Substitutions in a minibinder against a MarR-type helix-turn-helix protein

The surface this binder covers is mostly helical, a patch of nonpolar side chains bordered by lysines and arginines. It belongs to an HTH marR-type domain-containing protein from Cytophagales, and the sequence here may be just one domain of it. The binder has 63 residues and three helices. Every structure and every effect on binding described below is a computed prediction, and none has been measured.

Target sequence: MTIIQKTNEESIVLAIMELAAQMLKKGSSLTNMIGLTTQQWMVLLYIQGDTNIPYAEERLQEGGILASDIAEALNVSRPNITNLLQVLADKGLITQDKDPKDKRRKVLVLTRKGRDAIAKVAPLRENANRRLLYDFSEEEKEDLLAKLMHCLDRLHGRV

Starting binder: PLYTDDELDLIFDAIFDGDVTEEDIEKVAKILLRVFGQDSGDDDDDEEDIKNIIKFLEDIINR

Backbone model:
Amino acid sequence: MTIIQKTNEESIVLAIMELAAQMLKKGSSLTNMIGLTTQQWMVLLYIQGDTNIPYAEERLQEGGILASDIAEALNVSRPNITNLLQVLADKGLITQDKDPKDKRRKVLVLTRKGRDAIAKVAPLRENANRRLLYDFSEEEKEDLLAKLMHCLDRLHGRV
Amino acid sequence: PLYTDDELDLIFDAIFDGDVTEEDIEKVAKILLRVFGQDSGDDDDDEEDIKNIIKFLEDIINR
């Protein structure tokens, strides 16, 4: 059977996948201004404690940010997150040290250079996001966010 | 703020709307050089930022 039927379920899922691909492609133009890939940029945002990132508030802990938290949040393997963090440390954007209280824990913080890099690029990304969503009311944006978060909750087994 | 609203819109147009004029590219270059070229107290950081901005502008021109 080769009949293809248009459904809202298939249309929504495929549109989300295309939107994510396009946003990643276009967003890399902005992060390249600071010599970073989009993935490296997202690591910096997470270390900054950006609560716009899904589940960020519940994952934030007193002190620094753990490498394992970032790997989980960005769906990145442990070897890959180690490499990403080393690149950012080599660029002088983060520091990474063992926690004296718990030697298994790596404490991550932004340097001044890292904070400055974010400050120069973030307004450009914020403006792009505002223009993308310009025609939606605040209520419509809240509803869209709630629906997207519900889907994420299901994929993560939370509901 | 580091950018005016008009400057943010011009940079957005350069990245996302496709066709840009040579005049628009010059304006974007001036904006980015102002923001990234400001003395933060480290000349090596300024050189890296300028190199990245040049690469960004070249990519826009060549797409």
């Amino acid at each position: 059977m080769t009949i293809i039927q248009k459904t809202n379920e298939e249309s929504i899922v495929l549109a989300i996948m295309e939107l994510a691909a396009q946003m990643l492609k276009k967003g890399s133009s902005l992060t390249n201004m600071i010599g970073l890939t989009t993935q490296q940029w997202m690591v910096l945002l997470y270390i900054q404690g950006d609560t716009n990132i899904p589940y960020a508030e519940e994952r934030l802990q007193e002190g620094g940010i753990l490498a394992s938290d970032i790997a989980e949040a960005l769906n990145v393997s442990r070897p890959n997150i180690t490499n990403l963090l080393q690149v950012l440390a080599d660029k002088g954007l983060i520091t990474q040290d063992k926690d004296p209280k718990d030697k298994r824990r790596k404490v991550l913080v932004l340097t001044r250079k890292g904070r400055d890099a974010i400050a120069k690029v973030a307004p450009l990304r914020e403006n792009a996001n505002r223009r993308l969503l310009y025609d939606f009311s605040e209520e419509e944006k809240e509803d869209l966010l709630a629906k997207l978060m519900h889907c994420l909750d299901r994929l993560h087994g939370r509901v | 703020p580091l950018y005016t609203d008009d400057e943010l819109d011009l940079i957005f147009d350069a990245i996302f709307d496709g066709d840009v004029t040579e005049e628009d590219i010059e304006k974007v270059a001036k904006i980015l050089l102002r923001v990234f070229g400001q003395d933060s107290g480290d000349d090596d950081d300024d050189e890296e930022d300028i190199k990245n901005i040049i690469k960004f502008l070249e990519d826009i021109i060549n797409r």

In the starting model, binder L2 and Y3 lie against target K120, with Y3 also reaching P123 and L124. The binder's first helix lays L8, I11 and F12 along the target stretch from P123 to R131, puts I15 against L30 and F16 against K26 and A128, and pairs D9 and D13 with R131. From the other helices, binder L32, F36, N52 and F56 surround target M33, while D45 and D49 form salt bridges to target K113 and K120. All substitutions are in the binder, and each variant is made from the best design so far.

The first variant, F36R/D49H, scores below the starting design. Binder F36, in the second helix, rests against target M33, I34 and K120, and arginine exchanges all that for a hydrogen bond to the M33 backbone. Histidine at 49 gives up the salt bridge to target K120. Either the lost nonpolar contact or the lost charge pair could be responsible.

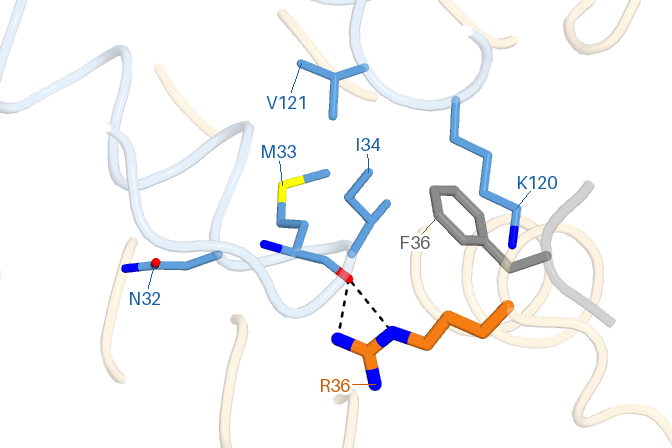
F36R beside target N32, M33, I34, K120 and V121, with the old side chain in gray, the new one in orange and target residues in blue. Only one of the repeated predictions is pictured each time, with dashes for its possible hydrogen bonds; the text counts only contacts that most of the models share.

With L2F/V35A, the modelled interface deteriorates. Phenylalanine in the binder's N-terminal loop keeps the contact with target K120 and adds A119, but alanine at 35 hardly reaches K120. A lysine's long hydrocarbon stem is useful packing surface, and the larger residue at 2 may not make up for uncovering it.

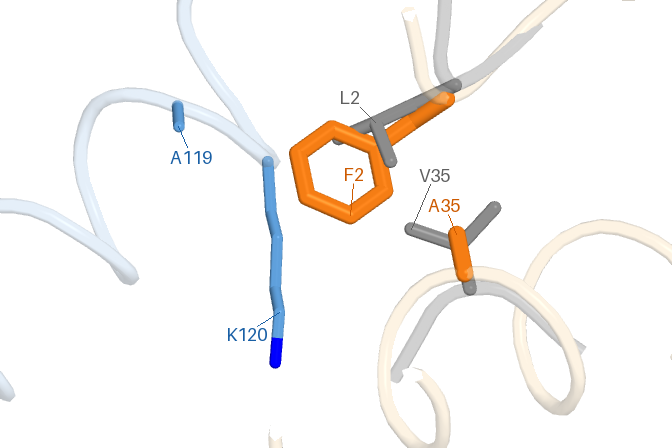
L2F and V35A with target A119 and K120.

D45E/F56Y is predicted to be tolerated, scoring about level with the start, and is not carried forward. Glutamate at 45 loses the salt bridge to target K113. Tyrosine at 56 stays against target S29, hydrogen bonds to its backbone and trades M33 for N32, while binder N52 also leaves M33. Either the lost contacts matter little or the new ones offset them.

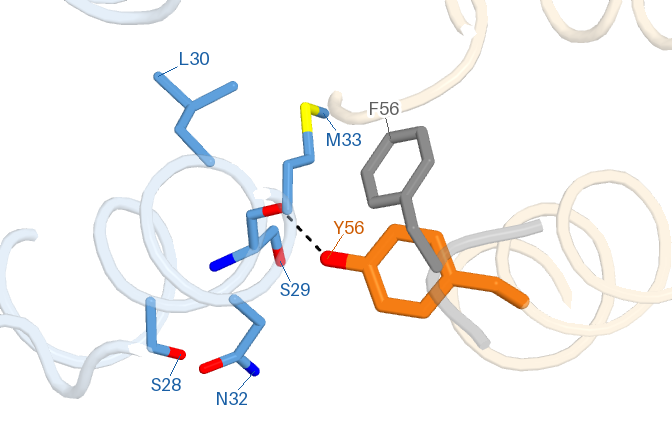
F56Y near target S28, S29, L30, N32 and M33.

Y3W/D13S/F36H is predicted to be very damaging. Tryptophan preserves much of the tyrosine's role, including the hydrogen bond to the target K120 backbone and contact with P123 and L124. Serine at 13, however, loses the salt bridge to target R131, and histidine at 36 makes no lasting contact. Those two are the likelier causes, and a small polar ring seems a poor match for the greasy surface of target M33 and I34.

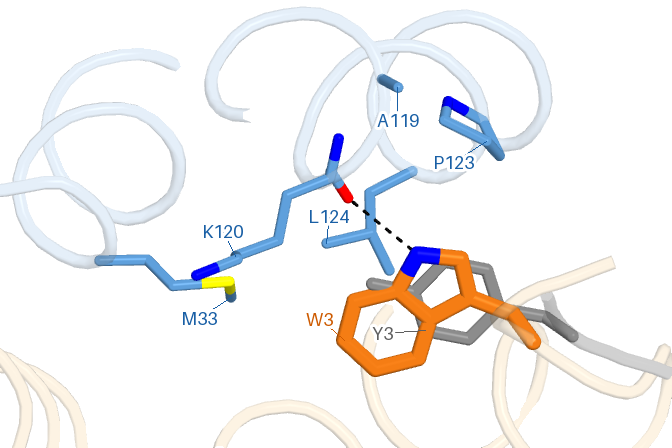
Y3W with target M33, A119, K120, P123 and L124.

By the model, L2I/D9Y/F16W is less likely to bind than the start. Isoleucine at 2 shifts from target K120 to A119, and tyrosine at 9 lies against target R131 but cannot pair with its charge. Tryptophan at 16 retains target K26 and A128 and adds a backbone hydrogen bond to K26, while neighboring binder I15 comes off target L30. Lost charge pairing and crowding by the bigger ring are both plausible explanations.

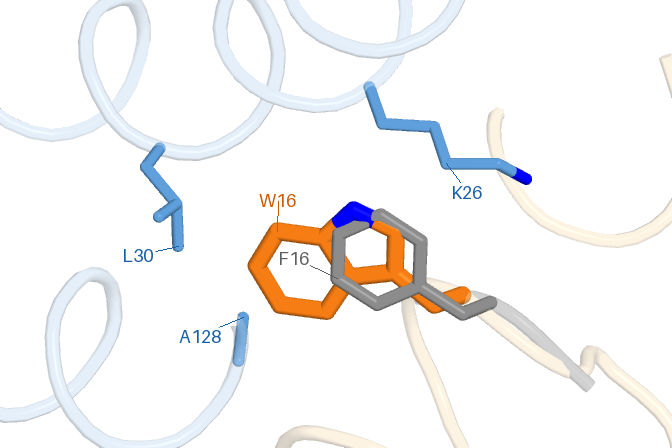
F16W next to target K26, L30 and A128.

L2V/F36L/N52Q scores far below the starting design. Valine at 2 only grazes target A119, leucine at 36 holds M33 and K120 but misses I34, and glutamine at 52 lets go of M33. Packing thins at all three positions, so the cost cannot be assigned to one.

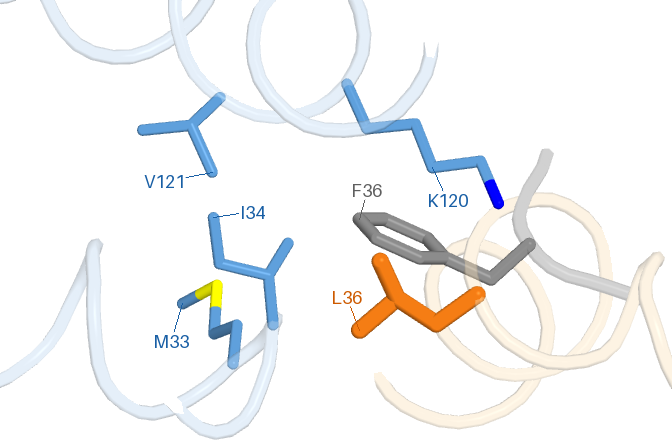
F36L with target M33, I34, K120 and V121.

For F36L/D45Y/N52E, the modelled interface deteriorates sharply. Here the leucine makes only glancing contact with target M33, I34 and K120, tyrosine at 45 loses the K113 salt bridge, and glutamate at 52 leaves M33. Since the latter two contacts also disappear in the tolerated D45E/F56Y, suspicion falls on the leucine, although the new charge at 52 could contribute.

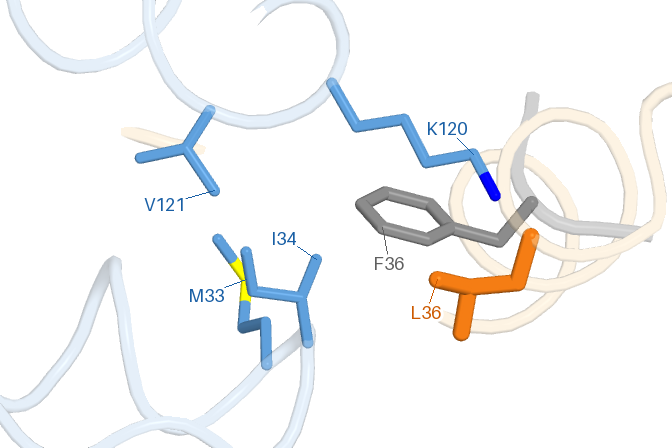
F36L in this variant, alongside target M33, I34, K120 and V121.

F16M/F36Q is predicted to be damaging. Methionine at 16 stays on target K26, adding a backbone hydrogen bond, and swaps A128 for L30. Glutamine at 36 behaves like the earlier arginine, bonding to the target M33 backbone while abandoning the ring's nonpolar contacts. That hydrogen bond appears to be an inadequate replacement.

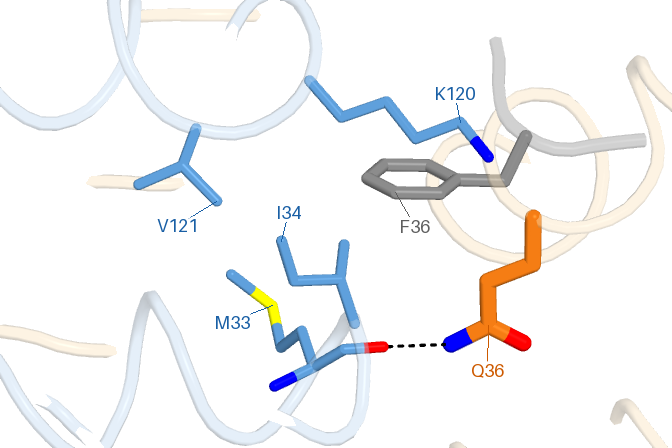
F36Q and target M33, I34, K120 and V121.

Y3F/F36L is far less likely to bind, by the model. The binder cannot be placed reliably on the target, so there are no new contacts to interpret. Chemically, position 3 loses a hydroxyl and position 36 its aromatic ring. Every variant containing F36L falls a long way, which suggests that being hydrophobic is not enough there, though the substitution is never tested alone.

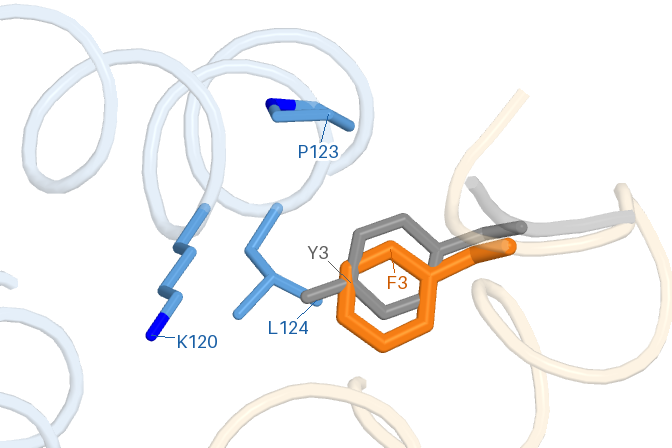
Y3F with target K120, P123 and L124.

I15V/L32A scores above the start and becomes the best design so far. Both side chains shrink, leaving valine at 15 just brushing target K26, S29 and L30, and alanine at 32 scarcely meeting M33. Meanwhile binder F16 gains target L30 and binder F36 gains V121. Trimming these residues may let the aromatic rings settle more fully, enough to outweigh binder R63 approaching the like-charged target K26. Both substitutions are carried forward.

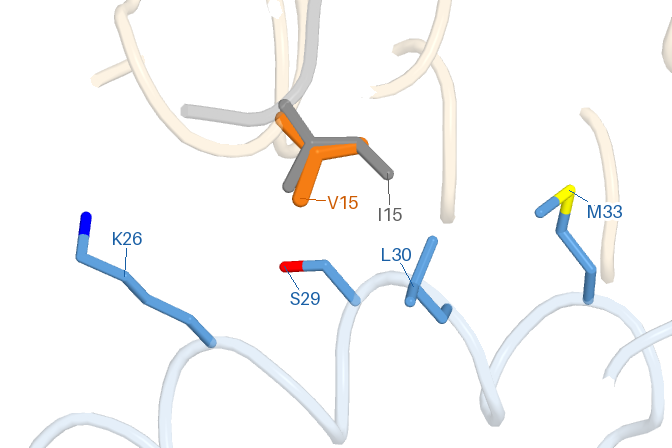
I15V beside target K26, S29, L30 and M33.

Adding A32W/D39K/F56L to that design makes the modelled interface deteriorate. Tryptophan at 32 reaches target M33, but binder F36 and N52 lose their hold on that methionine, and leucine at 56 leaves both S29 and M33. Loop position 39 has no stable target contact with either charge. The bulky tryptophan may displace its neighbors, and removing the ring at 56 may add to the cost.

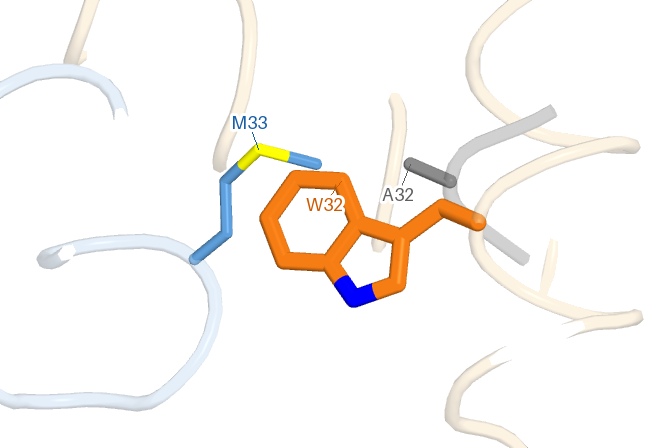
A32W with target M33.

I11Y/F12W/D13E scores below the best design so far. Tyrosine at 11 keeps target L124 and adds M33, and tryptophan at 12 covers A128 and R131 as phenylalanine does. Glutamate at 13 loses the R131 salt bridge despite keeping the charge, and binder F16 slips off target L30. Larger side chains along this helix may disturb its seating.

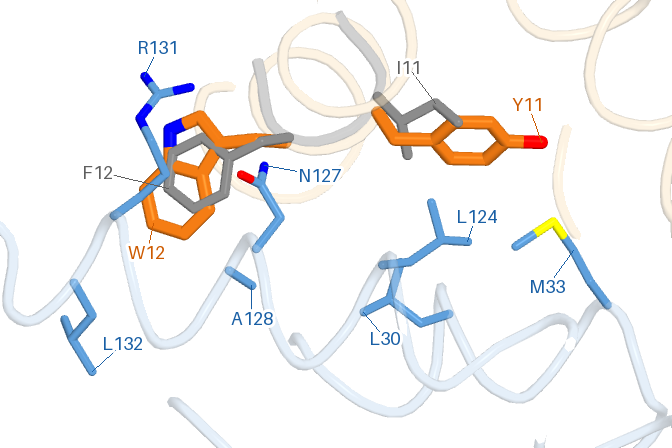
F12W and I11Y among target L30, M33, L124, N127, A128, R131 and L132.

I11T/K55R leaves the modelled interface about as good as before and is not kept. Threonine still touches target L124, presumably through its methyl group, so position 11 seems to accept a smaller branched residue. Binder K55 only skims target N32, so little is lost when arginine makes no stable contact.

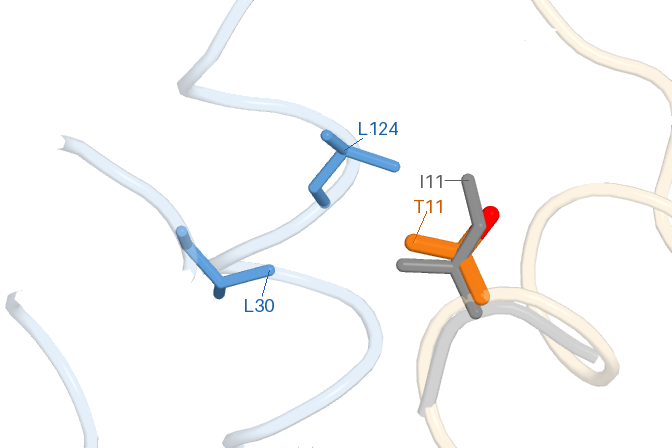
I11T near target L30 and L124.

D9E/F56Q is predicted to be severely damaging. The longer acid at 9 loses its salt bridge, making only faint contact with target N127 and R131. Glutamine at 56 gives up the ring's close fit against target S29 and M33, and binder N52 also leaves M33. Together with the tyrosine and leucine variants, this suggests a preference for an aromatic residue at 56, though D9E may share the blame.

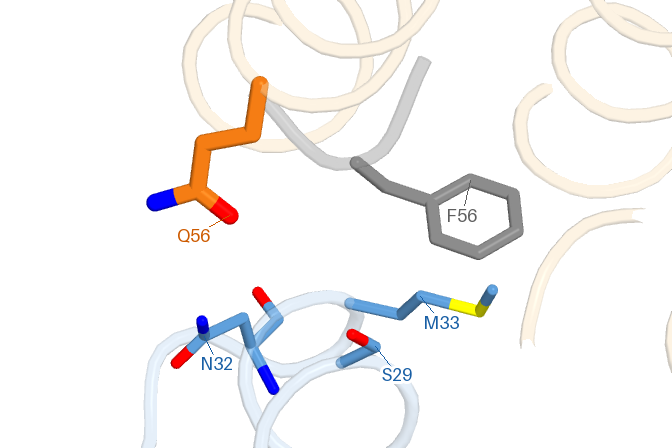
F56Q with target S29, N32 and M33.

With D5Q/F12Y/D43E the modelled interface improves, and all three substitutions pass into the best design so far. Where aspartate at 5 has no stable contact, glutamine hydrogen bonds to target N127, and binder D9 now bonds to N127 too. Tyrosine at 12 retains target A128 and R131, while position 43 stays out of steady contact. An asparagine's amide can both donate and accept hydrogen bonds, so the new bonding around N127 is a reasonable explanation, but no substitution is isolated.

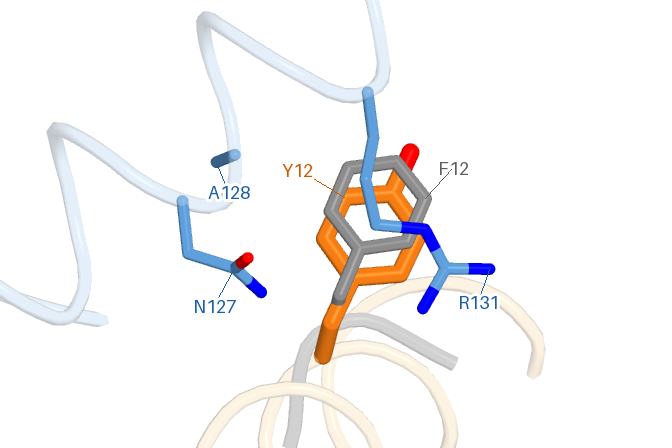
F12Y beside target N127, A128 and R131.

A14L/K55N scores far below this new design. Neither position has a lasting target contact before or after, so their own contacts do not explain the drop. Elsewhere, the binder's third helix loses the salt bridges from D45 to target K113 and from E48 to target K91, along with the contact between N52 and target M33. An indirect shift in the binder's helices is one possibility.

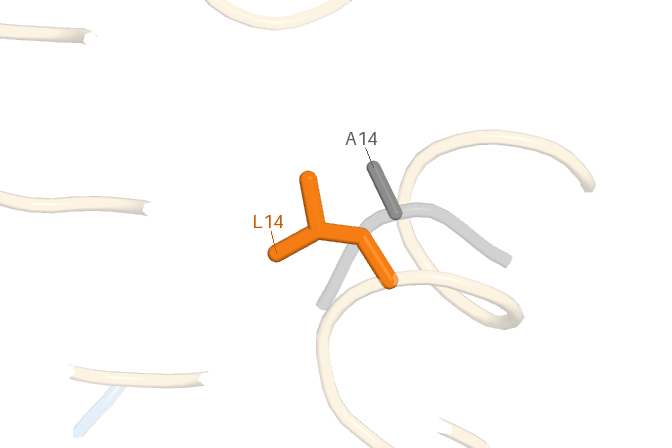
A14L, with no target residue close enough to be drawn.

Q5E/Y12E/N52L is less likely to bind, by the model, than the best design so far. Glutamate at 5 loses the hydrogen bond to target N127, perhaps because it lacks glutamine's donor group. Glutamate at 12 still meets target A128 and R131, but without a broad ring. Leucine at 52 spreads over target M33, I34 and G35, and binder D17 gains a salt bridge to R131 as binder E48 loses the one to K91. The added contacts apparently do not repay the losses.

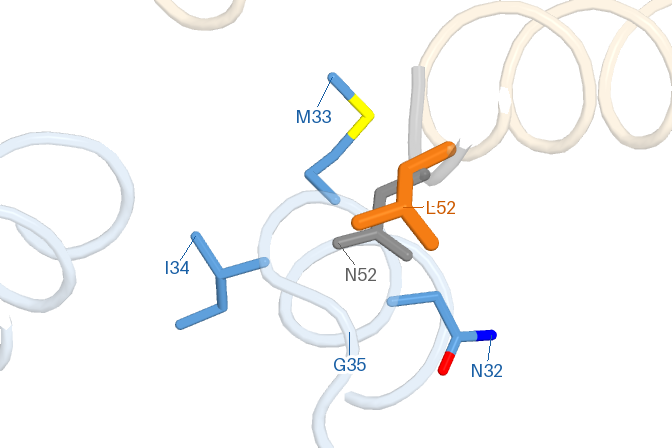
N52L with target N32, M33, I34 and G35.

The best design overall is therefore D5Q/F12Y/I15V/L32A/D43E. It scores above the start, and its interface is predicted with confidence.

Final binder: PLYTQDELDLIYDAVFDGDVTEEDIEKVAKIALRVFGQDSGDEDDDEEDIKNIIKFLEDIINR

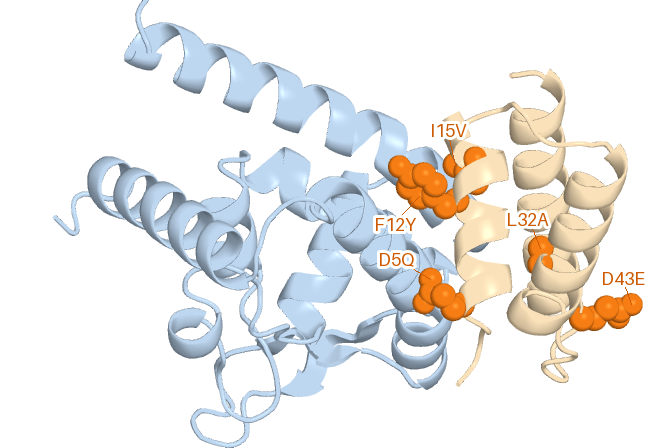
The whole final complex, with the target in pale blue, the binder in pale orange and the side chains that differ from the start as orange spheres.

Against this target, the predictions favor aromatic rings on the nonpolar patch with modest side chains around them. Because every variant combines substitutions, the preferences at single positions are inferences. The strongest case is for phenylalanine at binder position 36, against target M33, I34, K120 and V121, since every variant replacing it scores lower. Phenylalanine or tyrosine suits binder position 56, near target S29 and M33, and position 12, over target A128 and R131. The best model also keeps binder F16 on target K26 and L30, binder Y3 and L8 on target P123 and L124, and binder L2 and V35 on target K120. Valine at 15 and alanine at 32 are favored as a pair, and position 11 accepts isoleucine or threonine.

At the polar edge, the predictions favor glutamine at binder position 5 for target N127, and aspartates at 9 and 13 for target R131, while the salt bridge to target K113 looks more dispensable. They argue against leucine or nonaromatic polar residues at binder positions 36 and 56, histidine at 36, lengthening or removing the acids at 9 and 13, and tryptophan at 12, 16 or 32. They also advise against assuming that positions such as 14 and 55 are free to change just because they make no steady contact with the target.